The target was phosphoheptose isomerase from a Phycisphaerae bacterium.

Target sequence: MTALIKNVQLALGNGHMILTCGNGGSAAEALHLSEELIGRYRSSRAPLKSICLCADTTALTCIANDFGFDHIYSRQVEALASKGDQLIVLSTSGNSPNILRALEVARARGAGTIGLLGADGGKARALCDLSIVVSGVDGAAVQEIHQMIIHILCESLEPA

Starting binder sequence: GFKVTYKGITYDEENLDDDEREEVLELALKAISELLFPDLDPERFFDIEKFLELLKEAGATIEIDDKDGNEFVLEASN

All structures and binding effects described here were predicted by computation, and none was measured in a laboratory.

## Design 1: R44K/I62L

In the starting binder, Arg44 in helix 2 grazed target Glu155, and Ile62 in strand 3 packed against target Ile132 and Val134. For this binder, R44K/I62L was predicted to help binding, and the design became the running best. Lys44 still grazed Glu155, while Leu62 lightly touched Ile132, Val133 and Val134. A new salt bridge between binder Asp39 and target Lys6 may have contributed, but neither mutation could be credited separately.

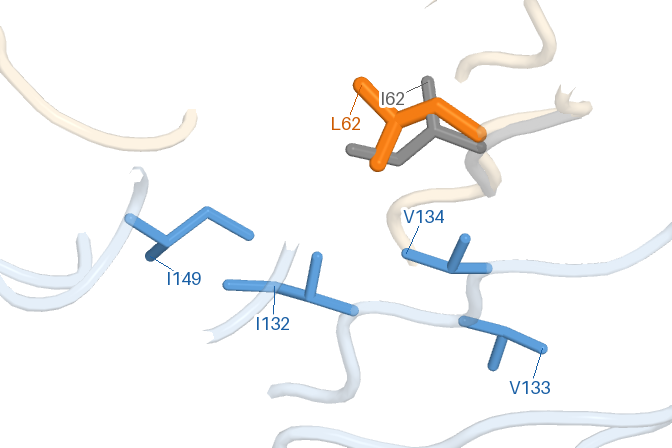
I62L near target Ile132, Val133, Val134 and Ile149, with the old side chain gray, the new one orange and target residues blue. Each close-up shows one of several predicted models, with close polar atoms joined by dashes; the text counts only contacts that most of the models share.

## Design 2: I64V/D66R

In binder strand 3, Ile64 brushed target Leu130 and Ser131, and Asp66 packed against and hydrogen-bonded to target Thr2. With I64V/D66R, predicted binding went down sharply, and the running best stood. No reliable complex was obtained. Valine may have underfilled its site, or arginine may have been too long to sit beside Thr2.

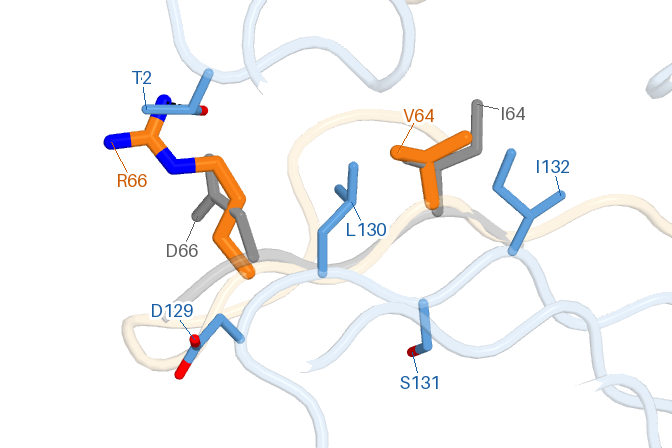
I64V/D66R near target Thr2, Leu130, Ser131 and Ile132.

## Design 3: L35A

Leu35, in binder helix 1, lay lightly against target Thr2, Ala3 and Leu4. Carrying L35A, the binder was expected to attach far less firmly, and the mutation was dropped. The model could not place the binder with confidence. Such light contacts hardly explained the loss, so leucine may instead have supported the binder's own fold.

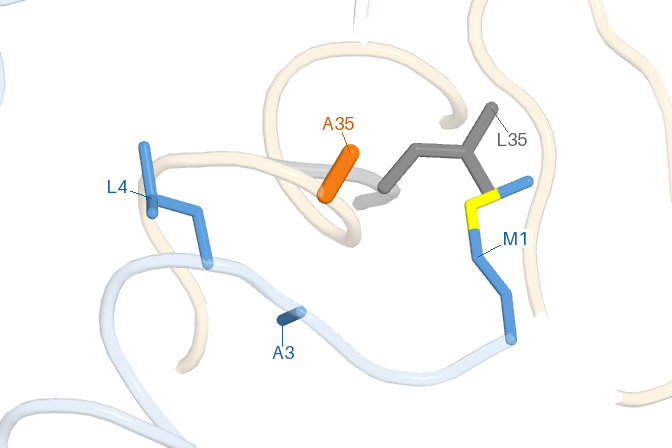
L35A near target Met1, Ala3 and Leu4.

## Design 4: F51L

Phe51, in binder helix 2, packed against Ile145, Met148, Ile149 and Ile152 along a target helix. F51L helped predicted binding and was carried forward. Leu51 kept these contacts except that with Ile145, and binder Leu36 gained packing against target Leu130. The smaller, more flexible side chain probably let the binder settle more closely onto this hydrophobic surface.

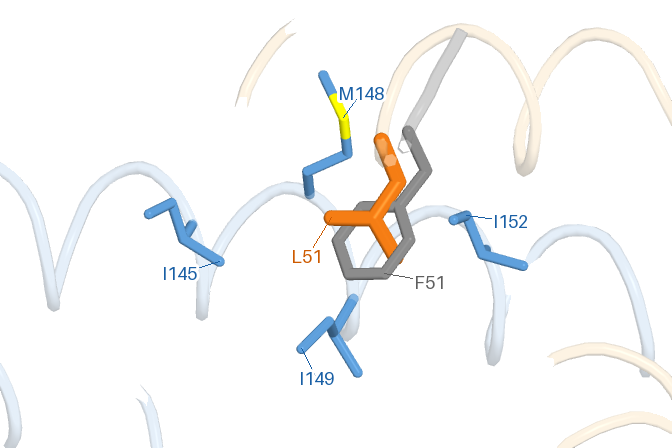
F51L near target Ile145, Met148, Ile149 and Ile152.

## Design 5: L35A/L51K

Binder Leu35 skimmed target Ala3 and Leu4, while binder Leu51 rested on target Met148, Ile149 and Ile152. What happened to computed binding with L35A/L51K was that it fell steeply, and neither mutation was kept. The binding geometry was uncertain. Burying a lysine among nonpolar residues would be costly, but L35A alone had already caused a large loss, leaving the effect of L51K unresolved.

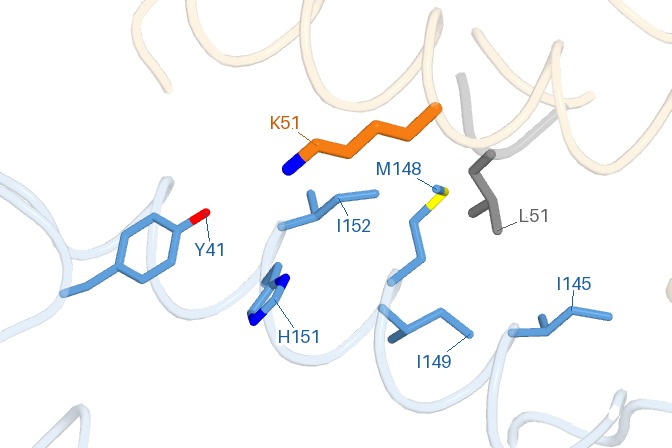
L51K, laid onto the earlier design's pose, near target Ile145, Met148, Ile149 and Ile152.

## Design 6: D66N

Binder Asp66 hydrogen-bonded to target Thr2 and packed against it. Carrying D66N, the binder was predicted to attach more firmly, giving a new running best. Asn66 hydrogen-bonded to the Thr2 backbone and packed against both Thr2 and target Leu130, while binder Pro38 reached target Met1. The neutral amide, which can donate hydrogen bonds as well as accept them, probably suited this partly nonpolar site better than a carboxylate.

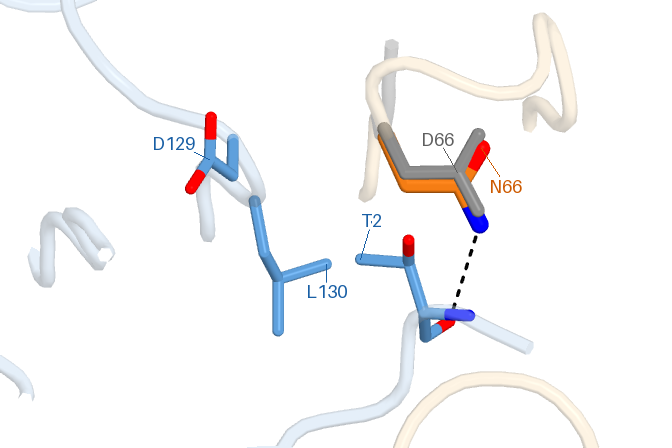
D66N near target Thr2, Asp129 and Leu130.

## Design 7: L51F/A76V

Binder Leu51 contacted target Met148, Ile149 and Ile152, whereas Ala76 in binder strand 4 had no steady contact with the target. For this binder, L51F/A76V greatly hindered predicted binding and was discarded. Phe51 regained target Ile145, Val76 made no lasting contact, and binder Pro38 lost target Met1. These small shifts did not account for so large a decline.

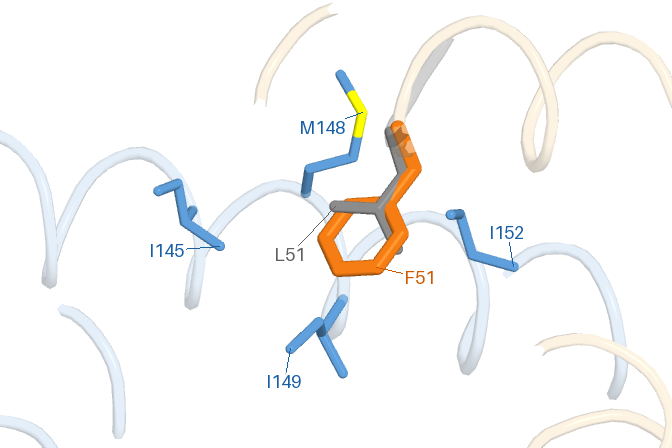
L51F near target Ile145, Met148, Ile149 and Ile152.

## Design 8: L40Y/I64L

Leu40, in the loop after binder helix 1, packed against target Ser156, and binder Ile64 grazed target Leu130 and Ser131. With L40Y/I64L, modelled binding dropped substantially, leaving the running best unchanged. No trustworthy arrangement of the chains emerged. Tyrosine may have crowded the loop, or leucine may have fitted strand 3 less well than isoleucine.

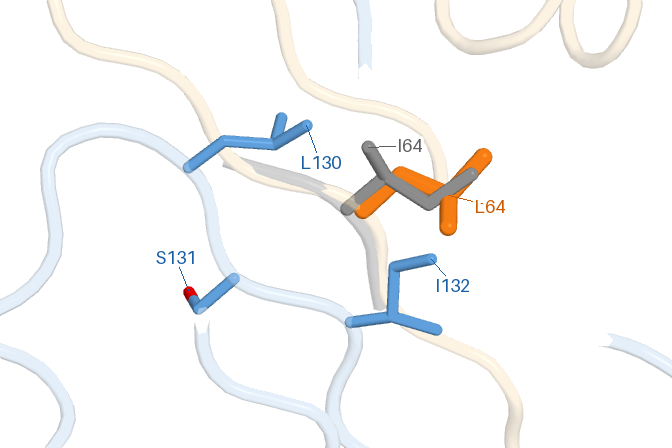
I64L near target Leu130, Ser131 and Ile132.

## Design 9: L51F

Binder Leu51, lying against target Met148, Ile149 and Ile152, was now the only residue changed. Carrying L51F, the binder was expected to attach less firmly, so leucine stayed. Phe51 again added target Ile145, which agreed with design 4 in suggesting that fit mattered more than reach. The loss was smaller than in design 7, implying that A76V had added a penalty there, perhaps within the binder's fold.

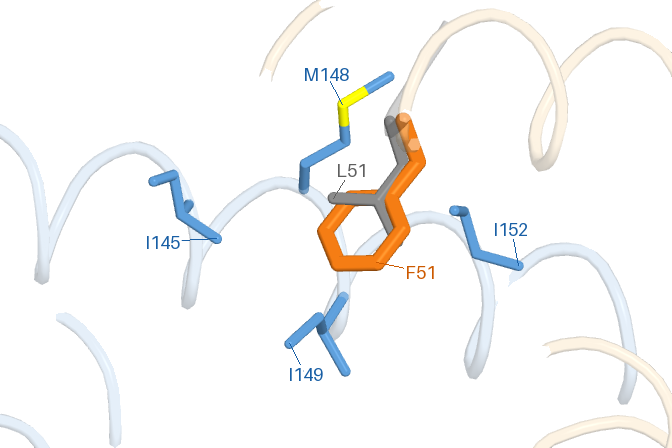
L51F near target Ile145, Met148, Ile149 and Ile152.

## Design 10: E63T/D65E

Binder Glu63 and Asp65 both formed salt bridges with target Arg125, and their backbones hydrogen-bonded to target Val133 and Ser131, respectively. E63T/D65E was predicted to help binding and entered the running best. The backbone pairing persisted, and Glu65 kept a salt bridge with Arg125, whereas Thr63 no longer touched the arginine. Threonine's preference for strands and glutamate's longer reach were plausible contributors, although they were not tested apart.

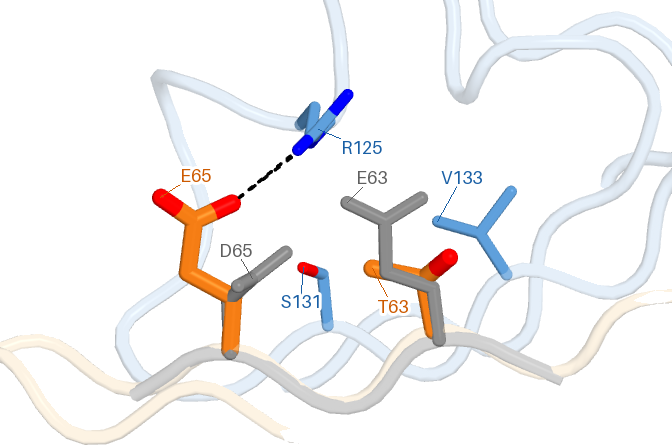
E63T/D65E near target Arg125, Ser131 and Val133.

## Design 11: L29A/K67D

Leu29 in binder helix 1 had no persistent target contact, while Lys67, in the loop after strand 3, packed against target Asp129 and shared a backbone hydrogen bond with it. With L29A/K67D, predicted binding went down markedly, and the pair was rejected. Asp67 retained those contacts and hydrogen-bonded to target Thr2, but brought a negative charge close to Asp129. Packing along binder helix 2 also shifted, with Leu51 losing target Ile149. Ala29 remained off the interface, so any effect it had was probably structural.

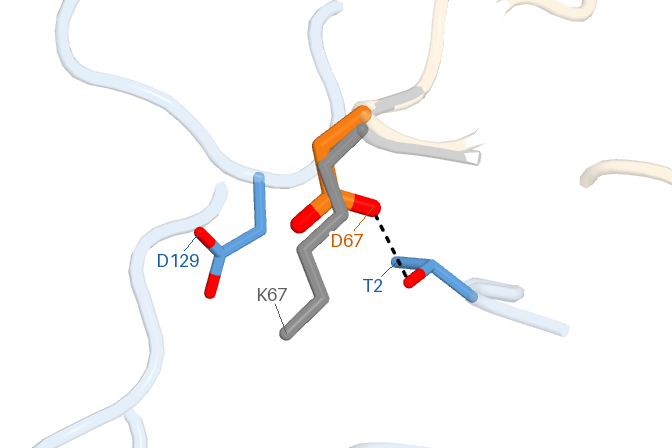
K67D near target Thr2 and Asp129.

## Design 12: K67D

Binder Lys67, the partner of target Asp129, was next mutated alone. Carrying K67D, the binder attached less firmly in the prediction, and lysine was retained. Asp67 kept the backbone hydrogen bond but probably repelled Asp129, and binder Leu36 lost target Leu130. The decline was milder than in design 11, suggesting that L29A had imposed a cost of its own.

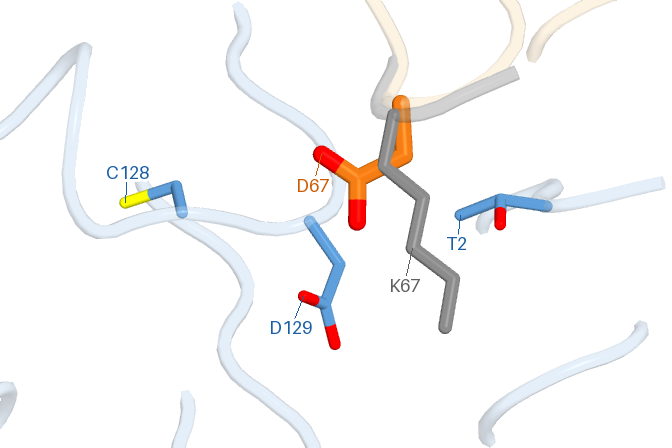
K67D near target Thr2, Cys128 and Asp129.

## Design 13: E13S/D47L

Glu13, in a binder loop, made no steady target contact, and Asp47 in binder helix 2 packed against target Ile152. For this binder, E13S/D47L helped computed binding, and the design became the running best. Leu47 packed against Ile152 and target Glu155, and binder Lys44 formed a salt bridge with Glu155, although binder Phe37 lost target Ile5. Removing a negative charge from beside a hydrophobic residue and a glutamate offered a likely explanation. Ser13 stayed off the interface, but a contribution from it could not be excluded.

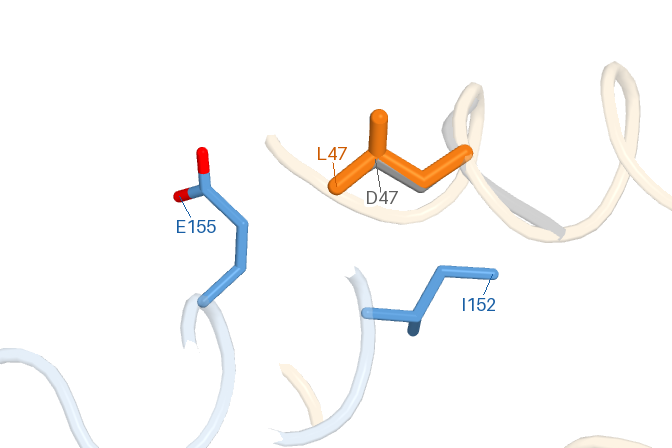
D47L near target Ile152 and Glu155.

## Design 14: D39S/L62F

Binder loop residue Asp39 formed a salt bridge with target Lys6, and binder Leu62 lightly touched target Ile132, Val133 and Val134. With D39S/L62F, predicted binding essentially stayed put, and the running best was not replaced. Ser39 hydrogen-bonded to target Gln9 instead, and Phe62 packed against target Ile132, Val134 and Ile149. This fuller packing may have offset the loss of the salt bridge and of the backbone hydrogen bond between binder Leu36 and target Leu4.

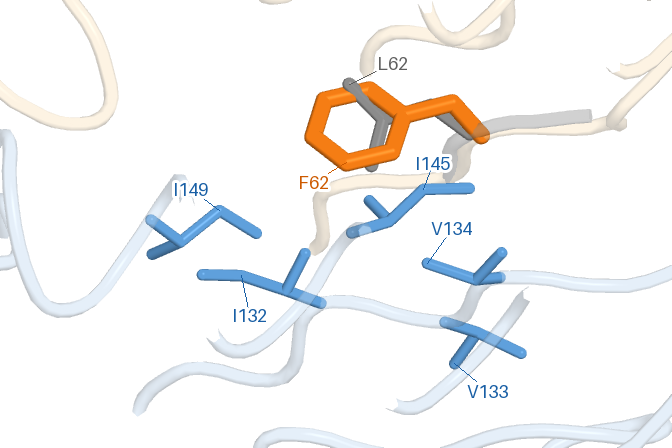
L62F near target Ile132, Val134, Ile145 and Ile149.

## Design 15: L40H/K67H

Binder Leu40 rested on target Ser156, and binder Lys67 on target Asp129. Carrying L40H/K67H, the binder was predicted to attach much less firmly, and neither histidine was adopted. His40 had no steady target contact, whereas His67 kept the backbone pairing and added a hydrogen bond to Asp129. Lost packing at position 40 or lost positive charge at position 67 could have been responsible.

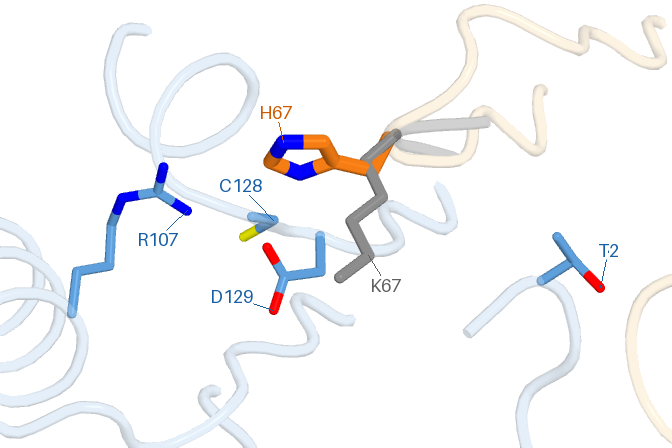
K67H near target Thr2, Arg107, Cys128 and Asp129.

## Design 16: L36F

Leu36, in binder helix 1, made backbone hydrogen bonds with target Leu4 and Ile5 and packed against target Leu4 and Ile132. L36F severely hindered modelled binding and was not kept. Phe36 retained Ile5 and Ile132 but lost both interactions with Leu4, while neighboring binder Phe37 lost target Leu4 and Leu153. The larger ring probably displaced the target's N-terminal segment from a closely fitted site.

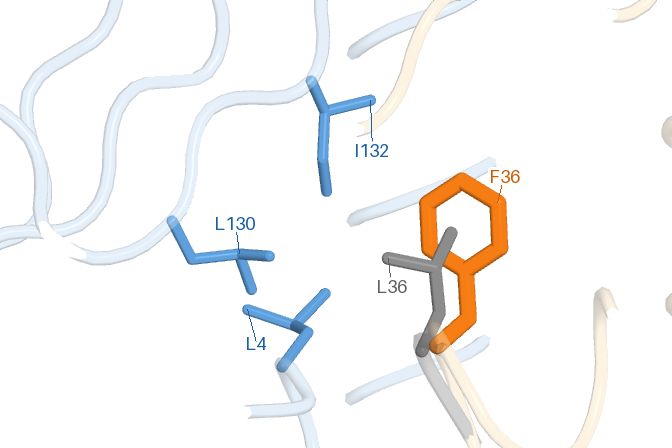
L36F near target Leu4, Leu130 and Ile132.

## Design 17: L55M/K67E

Leu55 in binder helix 2 packed against target Ile145, and binder Lys67 against target Asp129. With L55M/K67E, predicted binding went down, and the running best stood. Met55 kept Ile145, but binder Leu54 shifted from target Met148 to Glu144. Glu67 hydrogen-bonded to target Thr2 while placing a like charge beside Asp129. Repulsion was again a plausible cause, although the effect of L55M was not isolated.

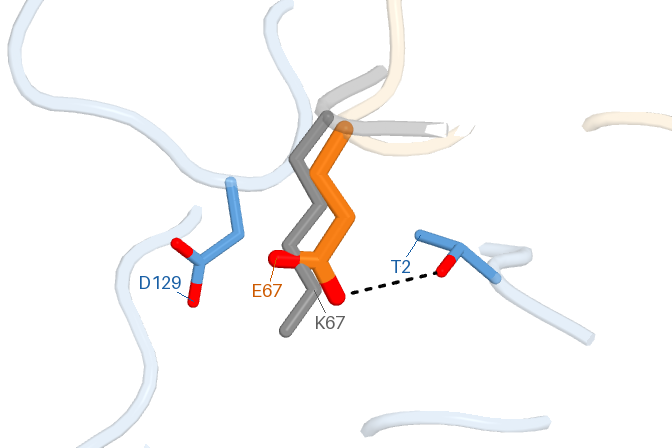
K67E near target Thr2 and Asp129.

## Design 18: L40F/K56E

Binder Leu40 contacted target Ser156, while Lys56 in binder helix 2 had no stable target partner. Carrying L40F/K56E, the binder was expected to attach far less firmly, and the pair was discarded. Phe40 added target Ile152, but binder Leu47 lost it and binder Leu54 lost target Met148. Glu56 stayed off the interface. The ring may have displaced helix 2. Tyrosine, histidine and phenylalanine at position 40 all accompanied large predicted losses, though always alongside another mutation.

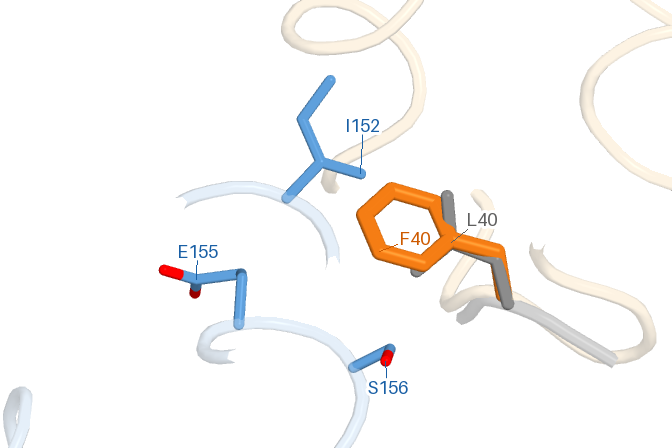
L40F near target Ile152, Glu155 and Ser156.

## Final design and target preferences

Design 13 was the best overall, carrying E13S/R44K/D47L/F51L/I62L/E63T/D65E/D66N. It had a confidently modelled interface and was predicted to bind far better than the starting binder.

Final binder sequence: GFKVTYKGITYDSENLDDDEREEVLELALKAISELLFPDLDPEKFFLIEKLLELLKEAGATLTIENKDGNEFVLEASN

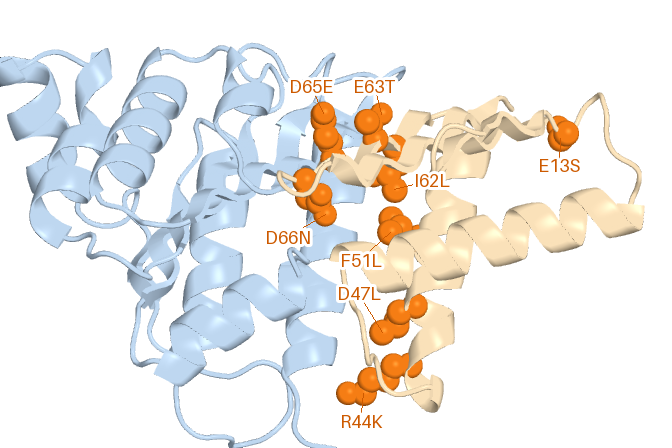
The whole final complex, with the target pale blue, the binder pale orange and side chains that differ from the start shown as orange spheres.

The predictions favored leucines at binder positions 47, 51, 54 and 55 against the hydrophobic target helix bearing Ile145, Met148, Ile149 and Ile152. Binder Leu36, Phe37 and Pro38 held the target's N-terminal segment, with Leu36 requiring a close aliphatic fit. Binder positions 61, 63 and 65 paired through their backbones with target Ser135, Val133 and Ser131.

Around this core, the predictions favored a neutral amide at binder position 66 beside target Thr2, along with complementary charges: binder Glu65 for target Arg125, binder Lys44 for target Glu155, and binder Lys67 near target Asp129. The salt bridge from binder Asp39 to target Lys6 appeared dispensable, at least alongside L62F.

The predictions disfavored phenylalanine at binder positions 36 and 51, acidic residues at 67, and alanine at 35. Less direct evidence argued against aromatic residues at 40 and for preserving Leu29, Ile64 and Ala76, which may have mattered to the binder's shape despite little or no contact with the target.